Side-chain edits in a nanobody designed against a PqqD family protein

The target is a PqqD family protein from Sphingomonadales: MKQIANDRKITKSGNHVETLVDDEIVLMHIDSGKFFSLSETSRRMWELLGEHDTLPSLVDAMAAEYEVKRGQCEAELTSVLLDLQERTLVTVS

The starting binder is a nanobody, numbered sequentially along its chain: QVQLVESGGGLVQPGGSLRLSCAASGFTFSDANLAWFRQAPGKEREGVSWLSAFLGFKTYVDSVKDRFTISRHNANNTVYLQMNMLKPEDTAIYYCAARRSSEFPHAPEDYDYWGQGTQVTVSS

Backbone model:
């Protein structure tokens, strides 16, 4: 399974605009015009990504706000962040 | 024992809507990654929509994006697929699937539990 090294920086790509609609963040990719939405816990993850730019820091922040096993949080965040990277919504550097 | 039971399939005209339900039992529903797959005659089973356990992260195959919505209701252990603007190419048996792993996979071979399927037919 693909991994994200602990010292890599995870940042929002800046290649999108975003707005809040009915408790969801709707992202529009500037180049393609494609939409993507984040709701509930994934919306909060996206908000925290603005303050936490490494996987361990983001995992710590999420686990502090939610009742979740740290291992589950890390594994699912890794999968989701890699999906967002593939969509060019985040950059891992 | 784990059980997934789909319902809500049927015959509908193009442009119509259906809401599929999948009632789950025998596992901690809130800890599961959930998905809908479909299989049309003569084709391989393909993923339709996925919902992650913790983040509630939703993804869709491109052909159904903006027409289908996956959701779940933890109080009644049910996952839903709202299908709008249905097209003949959406005709298939739809399957609910679940995985208790912390990973969020998309391939059918990575899902542990399956329902029996419900037929959706879109025809004029």
């Amino acid at each position: 399974m693909k991994q994200i090294a602990n010292d890599r920086k995870i940042t929002k790509s800046g290649n999108h605009v975003e707005t809040l609609v009915d408790d969801e963040i709707v992202l529009m990719h500037i180049d393609s015009g494609k939409f993507f939405s984040l709701s509930e816990t994934s919306r909060r993850m996206w908000e925290l990504l603005g303050e936490h730019d490494t996987l361990p820091s983001l995992v710590d922040a999420m686990a502090a706000e939610y009742e979740v096993k740290r291992g589950q949080c890390e594994a699912e965040l890794t999968s989701v962040l890699l999906d967002l990277q593939e969509r060019t919504l985040v950059t891992v550097s | 024992q784990v059980q997934l039971v789909e319902s809500g399939g049927g015959l509908v005209q193009p442009g119509g809507s259906l809401r599929l339900s999948c009632a789950a039992s025998g596992f901690t529903f809130s800890d599961a990654n959930l998905a809908w797959f479909r299989q049309a005659p003569g084709k391989e089973r393909e993923g339709v929509s996925w919902l992650s356990a913790f983040l509630g992260f939703k993804t869709y195959v491109d052909s159904v994006k903006d027409r289908f919505t996956i959701s779940r209701h933890n109080a009644n252990n049910t996952v839903y697929l709202q299908m709008n603007m249905l097209k003949p190419e959406d005709t298939a048996i739809y399957y609910c699937a679940a995985r208790r792993s912390s990973e969020f996979p998309h391939a059918p071979e990575d899902y542990d539990y399956w329902g029996q399927g419900t037929q959706v037919t879109v025809s004029s």

All structures and binding effects here, however plausible, are computed predictions and not measurements.

The first variant is A53K/L55V, in the binder's CDR2 loop. Both original residues hydrogen-bond to target E76 through their backbones, and L55 nestles among target T41, S42, M45, E76, L77 and V80. Swapping in this pair is predicted to leave a far weaker binder. No reliable bound arrangement emerges, so contacts cannot explain the loss, and neither edit can be singled out.

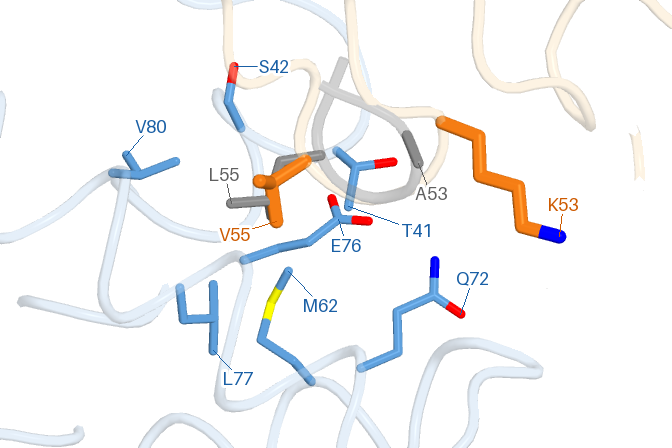
Binder edits A53K/L55V near target T41, S42, E76 and V80, with old side chains gray, new ones orange and target residues blue. Dashes in these pictures mark polar contacts in a single prediction; a bond that most other predictions lack is treated as absent in the text.

F57L changes a CDR2 ring that rests against target F36, L38, V80, D83 and L84. If it is engineered into the starting binder, the target is expected to find it a much looser partner. L57 reaches only target E76 and V80, and binder L55 loses its hold on target S42 and M45. Leucine probably cannot cover this largely hydrophobic surface as a ring does.

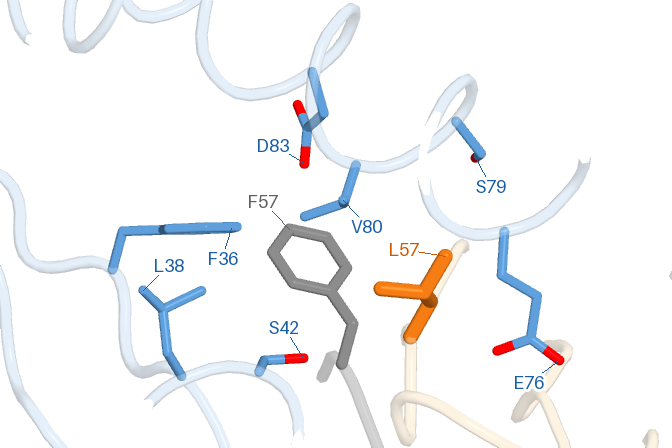
Binder edit F57L near target F36, L38, V80 and D83.

S52R replaces a CDR2 serine that lies against target E76 and hydrogen-bonds to it. If this edit were made, predicted binding would be severely compromised. The binder cannot be placed with confidence. Arginine complements glutamate in charge, but it may be too large for this spot.

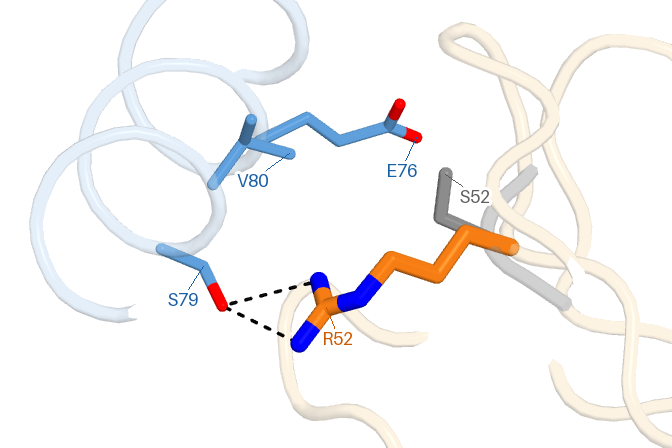
Binder edit S52R near target E76, S79 and V80.

F57Y/E103Y adds a hydroxyl to the ring lying over target L38, V80, D83 and L84, and replaces a CDR3 glutamate that grazes target M1 and S79. Engineered into the starting binder, the pair tightens predicted binding and gives the best design so far. Y57 keeps most of the ring's contacts and hydrogen-bonds to target D83, while Y103 settles against target M1. Either change could supply the gain, and both are carried forward.

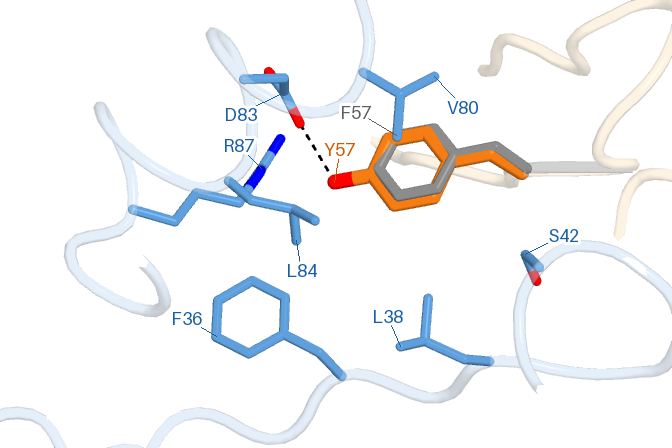
Binder edit F57Y near target L38, V80, D83 and L84.

S102P alters a CDR3 serine that touches target Q72. Relative to the best design so far, it makes an equivalent binder in the prediction and is not kept. Proline leans on target A75 instead, perhaps trading one modest contact for another.

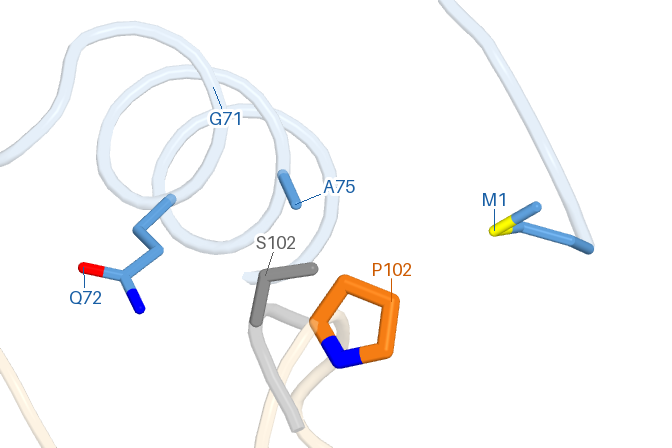
Binder edit S102P near target Q72 and A75.

A53S/F54L changes adjacent CDR2 residues. The A53 backbone bonds to target E76, and F54 sits in a pocket of target T41, M62, Y66, V68 and C73. Swapping in both is expected to weaken binding greatly. S53 hydrogen-bonds to E76, but L54 retains only V68 and C73 of the pocket, and binder L55 loses target M45. An underfilled pocket is a plausible cause, though this variant does not separate the edits.

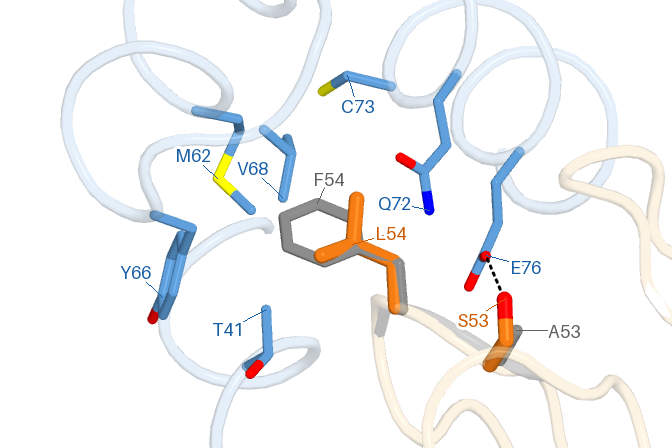
Binder edits A53S/F54L near target T41, M62, Y66, V68, C73 and E76.

S52Y puts a ring in place of the serine bonded to target E76. With this edit built in, the target is predicted to find the binder a looser partner. Y52 touches target E76, S79 and V80 but lacks the hydrogen bond. Binder framework residue K65 also loses its bond to the target F35 backbone and sits near the like charge of target K34. As with arginine, the inference is that position 52 suits a small hydrogen-bonding residue.

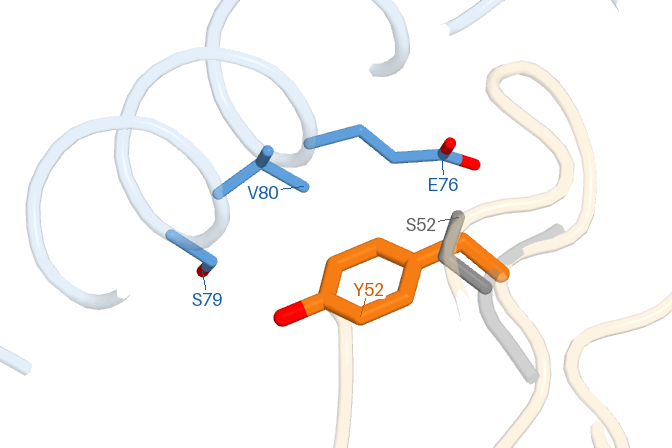
Binder edit S52Y near target E76, S79 and V80.

F54M exchanges the ring lodged among target T41, M62, Y66, V68 and C73 for a flexible chain. If it were made, modelled binding would be compromised. Like leucine, methionine keeps only V68 and C73 of that pocket, and a new contact between binder T59 and target R87 does not compensate. The pocket seems to need the breadth of a ring as well as hydrophobicity.

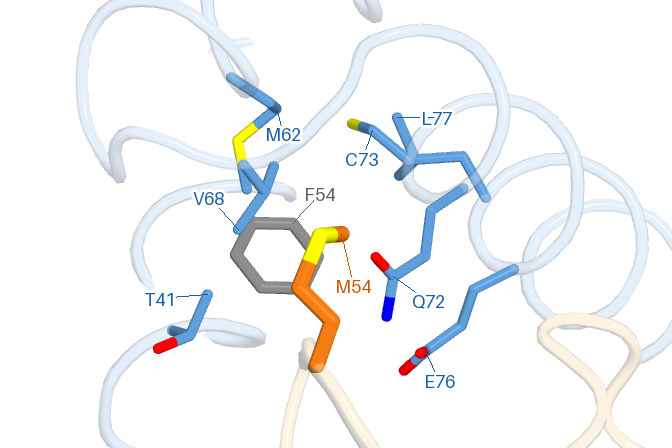
Binder edit F54M near target T41, M62, V68 and C73.

A53S/T59E changes the alanine whose backbone bonds to target E76 and a CDR2 threonine that brushes target D83 and R87. Engineered into the best design so far, the pair sharply loosens predicted binding. S53 adds a side-chain bond to E76, E59 lies near the like charge of D83, and binder K65 loses its bond to target F35. These changes alone do not show which edit is responsible.

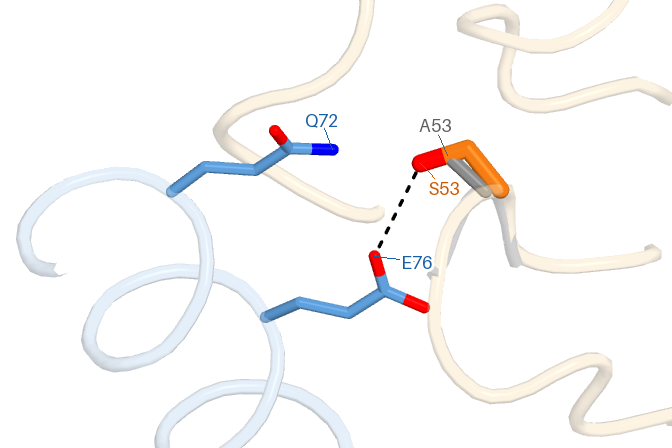
Binder edit A53S near target Q72 and E76.

N33H replaces a CDR1 asparagine that only just reaches target E76. Relative to the best design so far, it makes a better predicted binder and is carried forward. H33 rests against E76, while binder Y57 gains contact with target S42 and binder S102 loses target Q72. The histidine ring probably offers the glutamate more surface than the small amide does.

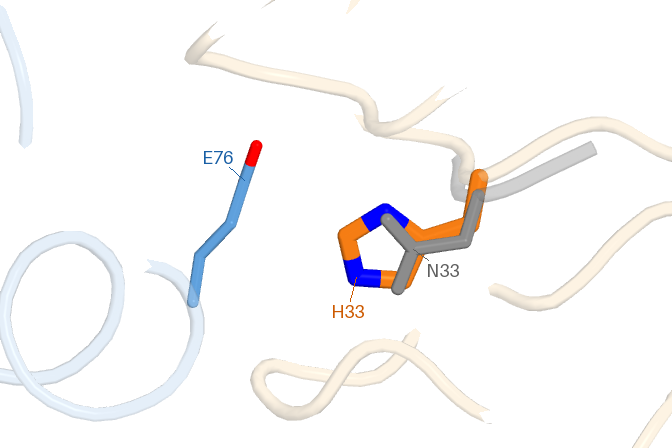
Binder edit N33H near target E76.

P105S changes a CDR3 proline with no lasting contact with the target. Swapping in serine is predicted to leave a stronger binder, and the edit joins the best design so far. S105 makes no lasting contact either. Elsewhere, binder Y57 gives up target S42 and hydrogen-bonds to target R87, binder T59 meets R87, and binder S102 regains target Q72. The effect appears indirect, perhaps because the loop settles differently without proline's constraint.

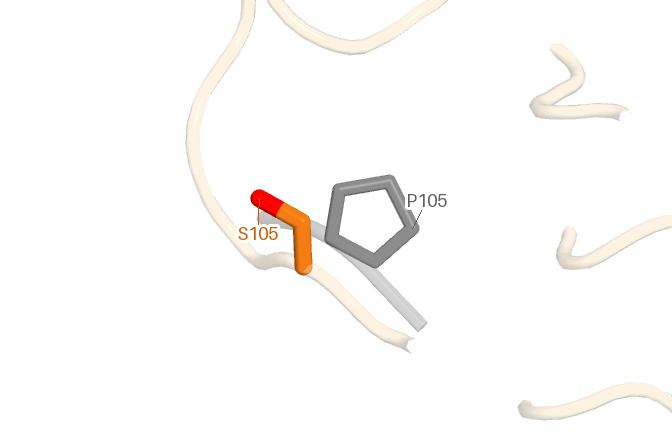
Binder edit P105S, with no target residue close enough to be drawn.

Y57T replaces the tyrosine that covers target L38, V80 and L84 and bonds to target D83 and R87. If it is engineered in, the target is expected to find a far looser partner. No dependable complex is obtained, but the result agrees with F57L in suggesting that position 57 needs an aromatic ring.

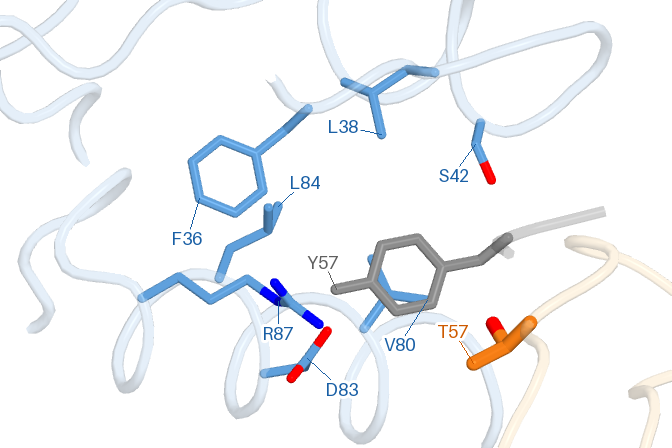
Binder edit Y57T near target L38, V80, D83, L84 and R87.

H33K/T59E places a lysine where histidine meets target E76, and a glutamate where threonine meets target R87. If both edits were made, computed binding would suffer badly. K33 has no stable target contact, E59 forms a salt bridge with R87 while lying near target D83, and binder Y57 loses its bond to R87. Binder S102 also loses its contact with target Q72 and a backbone bond to E76. Either edit may contribute, although T59E now appears in two heavy predicted losses.

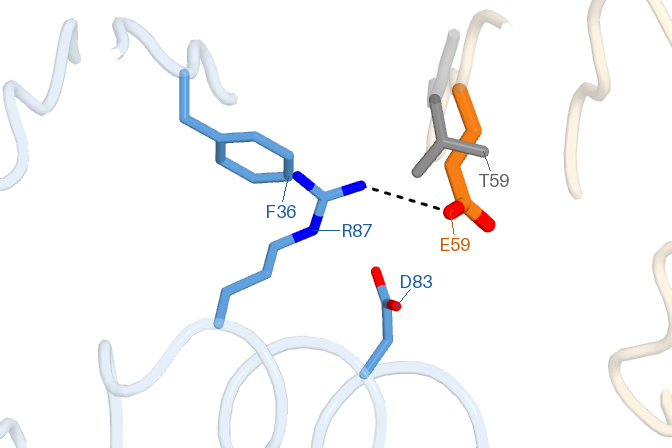
Binder edit T59E near target F36, D83 and R87.

F54T/Y57F removes the ring from the pocket around target M62 and Y66, along with the hydroxyl that bonds to target D83 and R87. Engineered into the best design so far, the pair greatly loosens predicted binding. The binder shifts: T54 hydrogen-bonds to target Q72 and E76, and F57 moves onto the patch that binder L55 had occupied. Since phenylalanine at 57 supports the original placement in the starting binder, losing the F54 anchor is the likelier cause, though it is not isolated here.

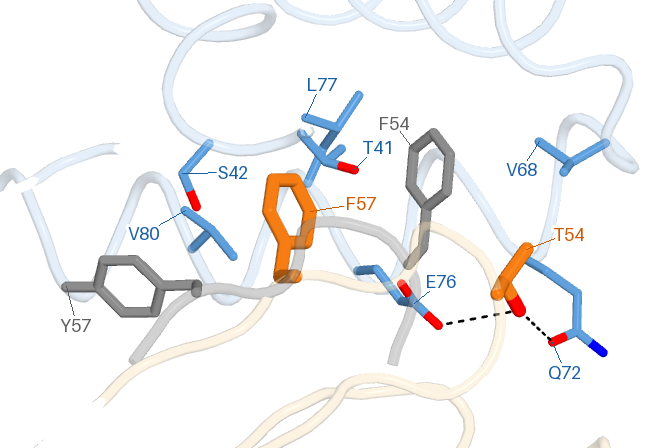
Binder edits F54T/Y57F near target T41, S42, V68, Q72, E76 and V80.

A53S now comes alone, at an alanine that only skims target E76 in the best design so far. Relative to that design, it makes an equivalent predicted binder and is not kept. S53 hydrogen-bonds to E76 and binder Y103 gains contact with target K2, without net benefit. This points to F54L and T59E as the costly edits in the earlier A53S pairs, although the background has since changed.

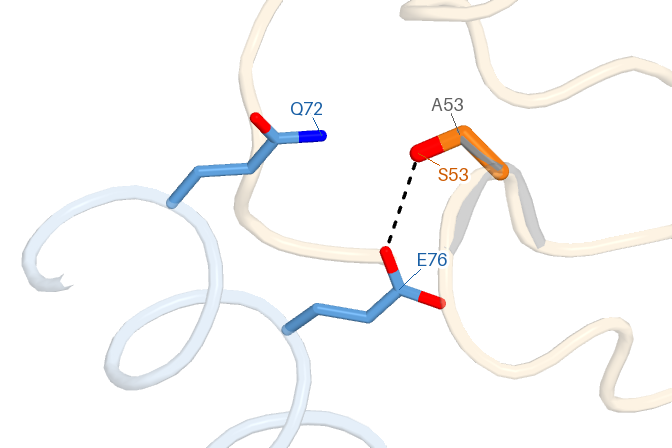
Binder edit A53S near target Q72 and E76.

H33E replaces the histidine resting on target E76. Swapping in glutamate is expected to leave a weaker binder. E33 makes no persistent contact, binder Y57 loses its bond to target R87, and binder Y103 loses its bond to target K2 and its contact with target S79. Repulsion from E76 may contribute, but lysine also fails to engage it, so lost ring packing is the explanation that fits both.

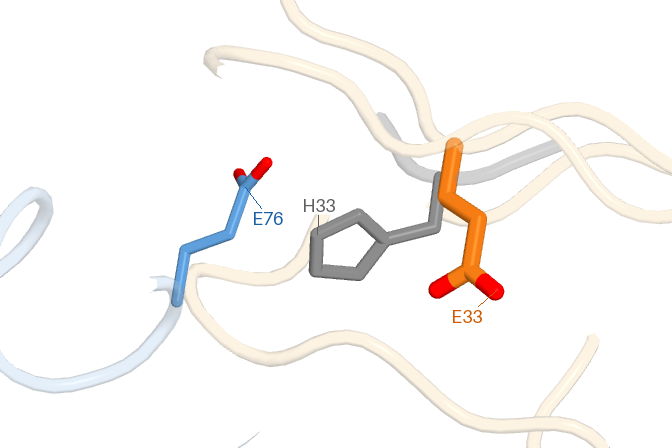
Binder edit H33E near target E76.

K58D/R99N changes a CDR2 lysine that has no regular target contact and a CDR3 arginine that grazes target M1. With both engineered in, the target is predicted to find an unchanged partner, and neither is kept. D58 brushes target S37, while N99 holds no contact. Both positions are probably peripheral.

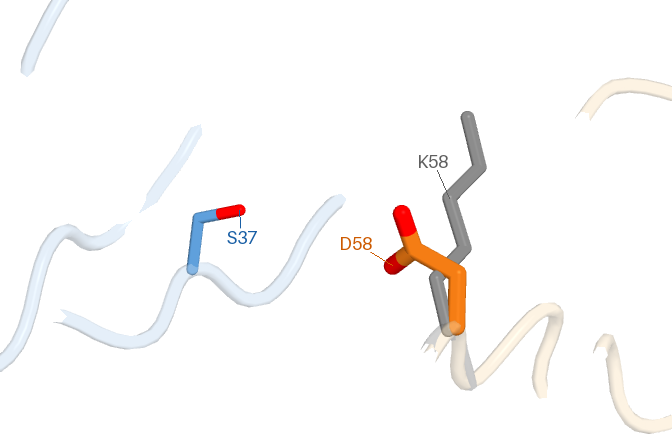
Binder edit K58D near target S37.

S102P returns, now at a serine that touches target Q72 and shares a backbone hydrogen bond with target E76. If it were made, predicted binding would be essentially untouched, so serine stays. Proline preserves both interactions and adds target A75, suggesting that either side chain fits here.

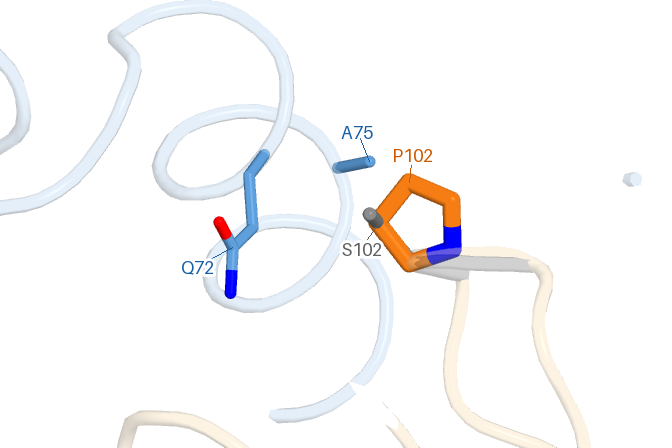
Binder edit S102P near target Q72 and A75.

T59D replaces the threonine lying against target R87. Engineered into the best design so far, it preserves predicted binding and is not adopted. D59 forms a salt bridge with R87 but lies near target D83, so attraction and repulsion may cancel. Glutamate can make the same pairings, so charge alone does not explain the T59E variants. Its extra length or the accompanying edits may matter.

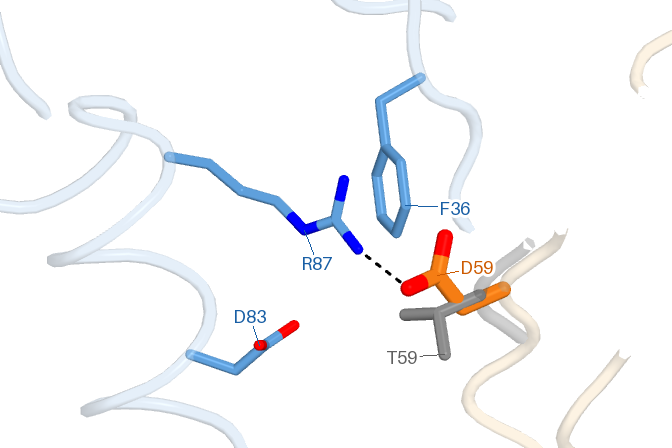
Binder edit T59D near target F36, D83 and R87.

The best design overall carries N33H/F57Y/E103Y/P105S and is predicted to bind far better than the start, with a confidently modelled interface. Its sequence is: QVQLVESGGGLVQPGGSLRLSCAASGFTFSDAHLAWFRQAPGKEREGVSWLSAFLGYKTYVDSVKDRFTISRHNANNTVYLQMNMLKPEDTAIYYCAARRSSYFSHAPEDYDYWGQGTQVTVSS

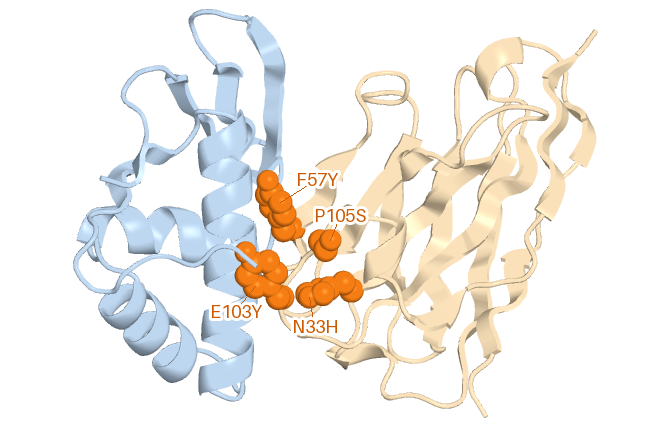
The whole final complex, with the target pale blue, the binder pale orange and the side chains changed by N33H/F57Y/E103Y/P105S as orange spheres.

The predictions favor an interface built on the binder's CDR2. Position 54 does best with phenylalanine in the pocket of target T41, M62, Y66, V68 and C73. Binder L55 fills the neighboring patch around target M45, L77 and V80, although it is never edited alone. Position 57 calls for an aromatic ring over target L38, V80 and L84, and tyrosine can also bond to target D83 and R87. Around target E76, the favored binder residues are a small hydrogen-bonding serine at 52 and histidine at 33.

In CDR3, the predictions prefer serine to proline at 105 and include tyrosine at 103, whose benefit is not separated from that of F57Y. They tolerate A53S, T59D, S102P and K58D/R99N without rewarding them. They argue against nonaromatic residues at 54 or 57, bulk at 52, glutamate at 33 and, less certainly, glutamate at 59. No variant that adds a charge opposite target E76 or R87 improves predicted binding, so this surface appears to reward close fit more than charge matching.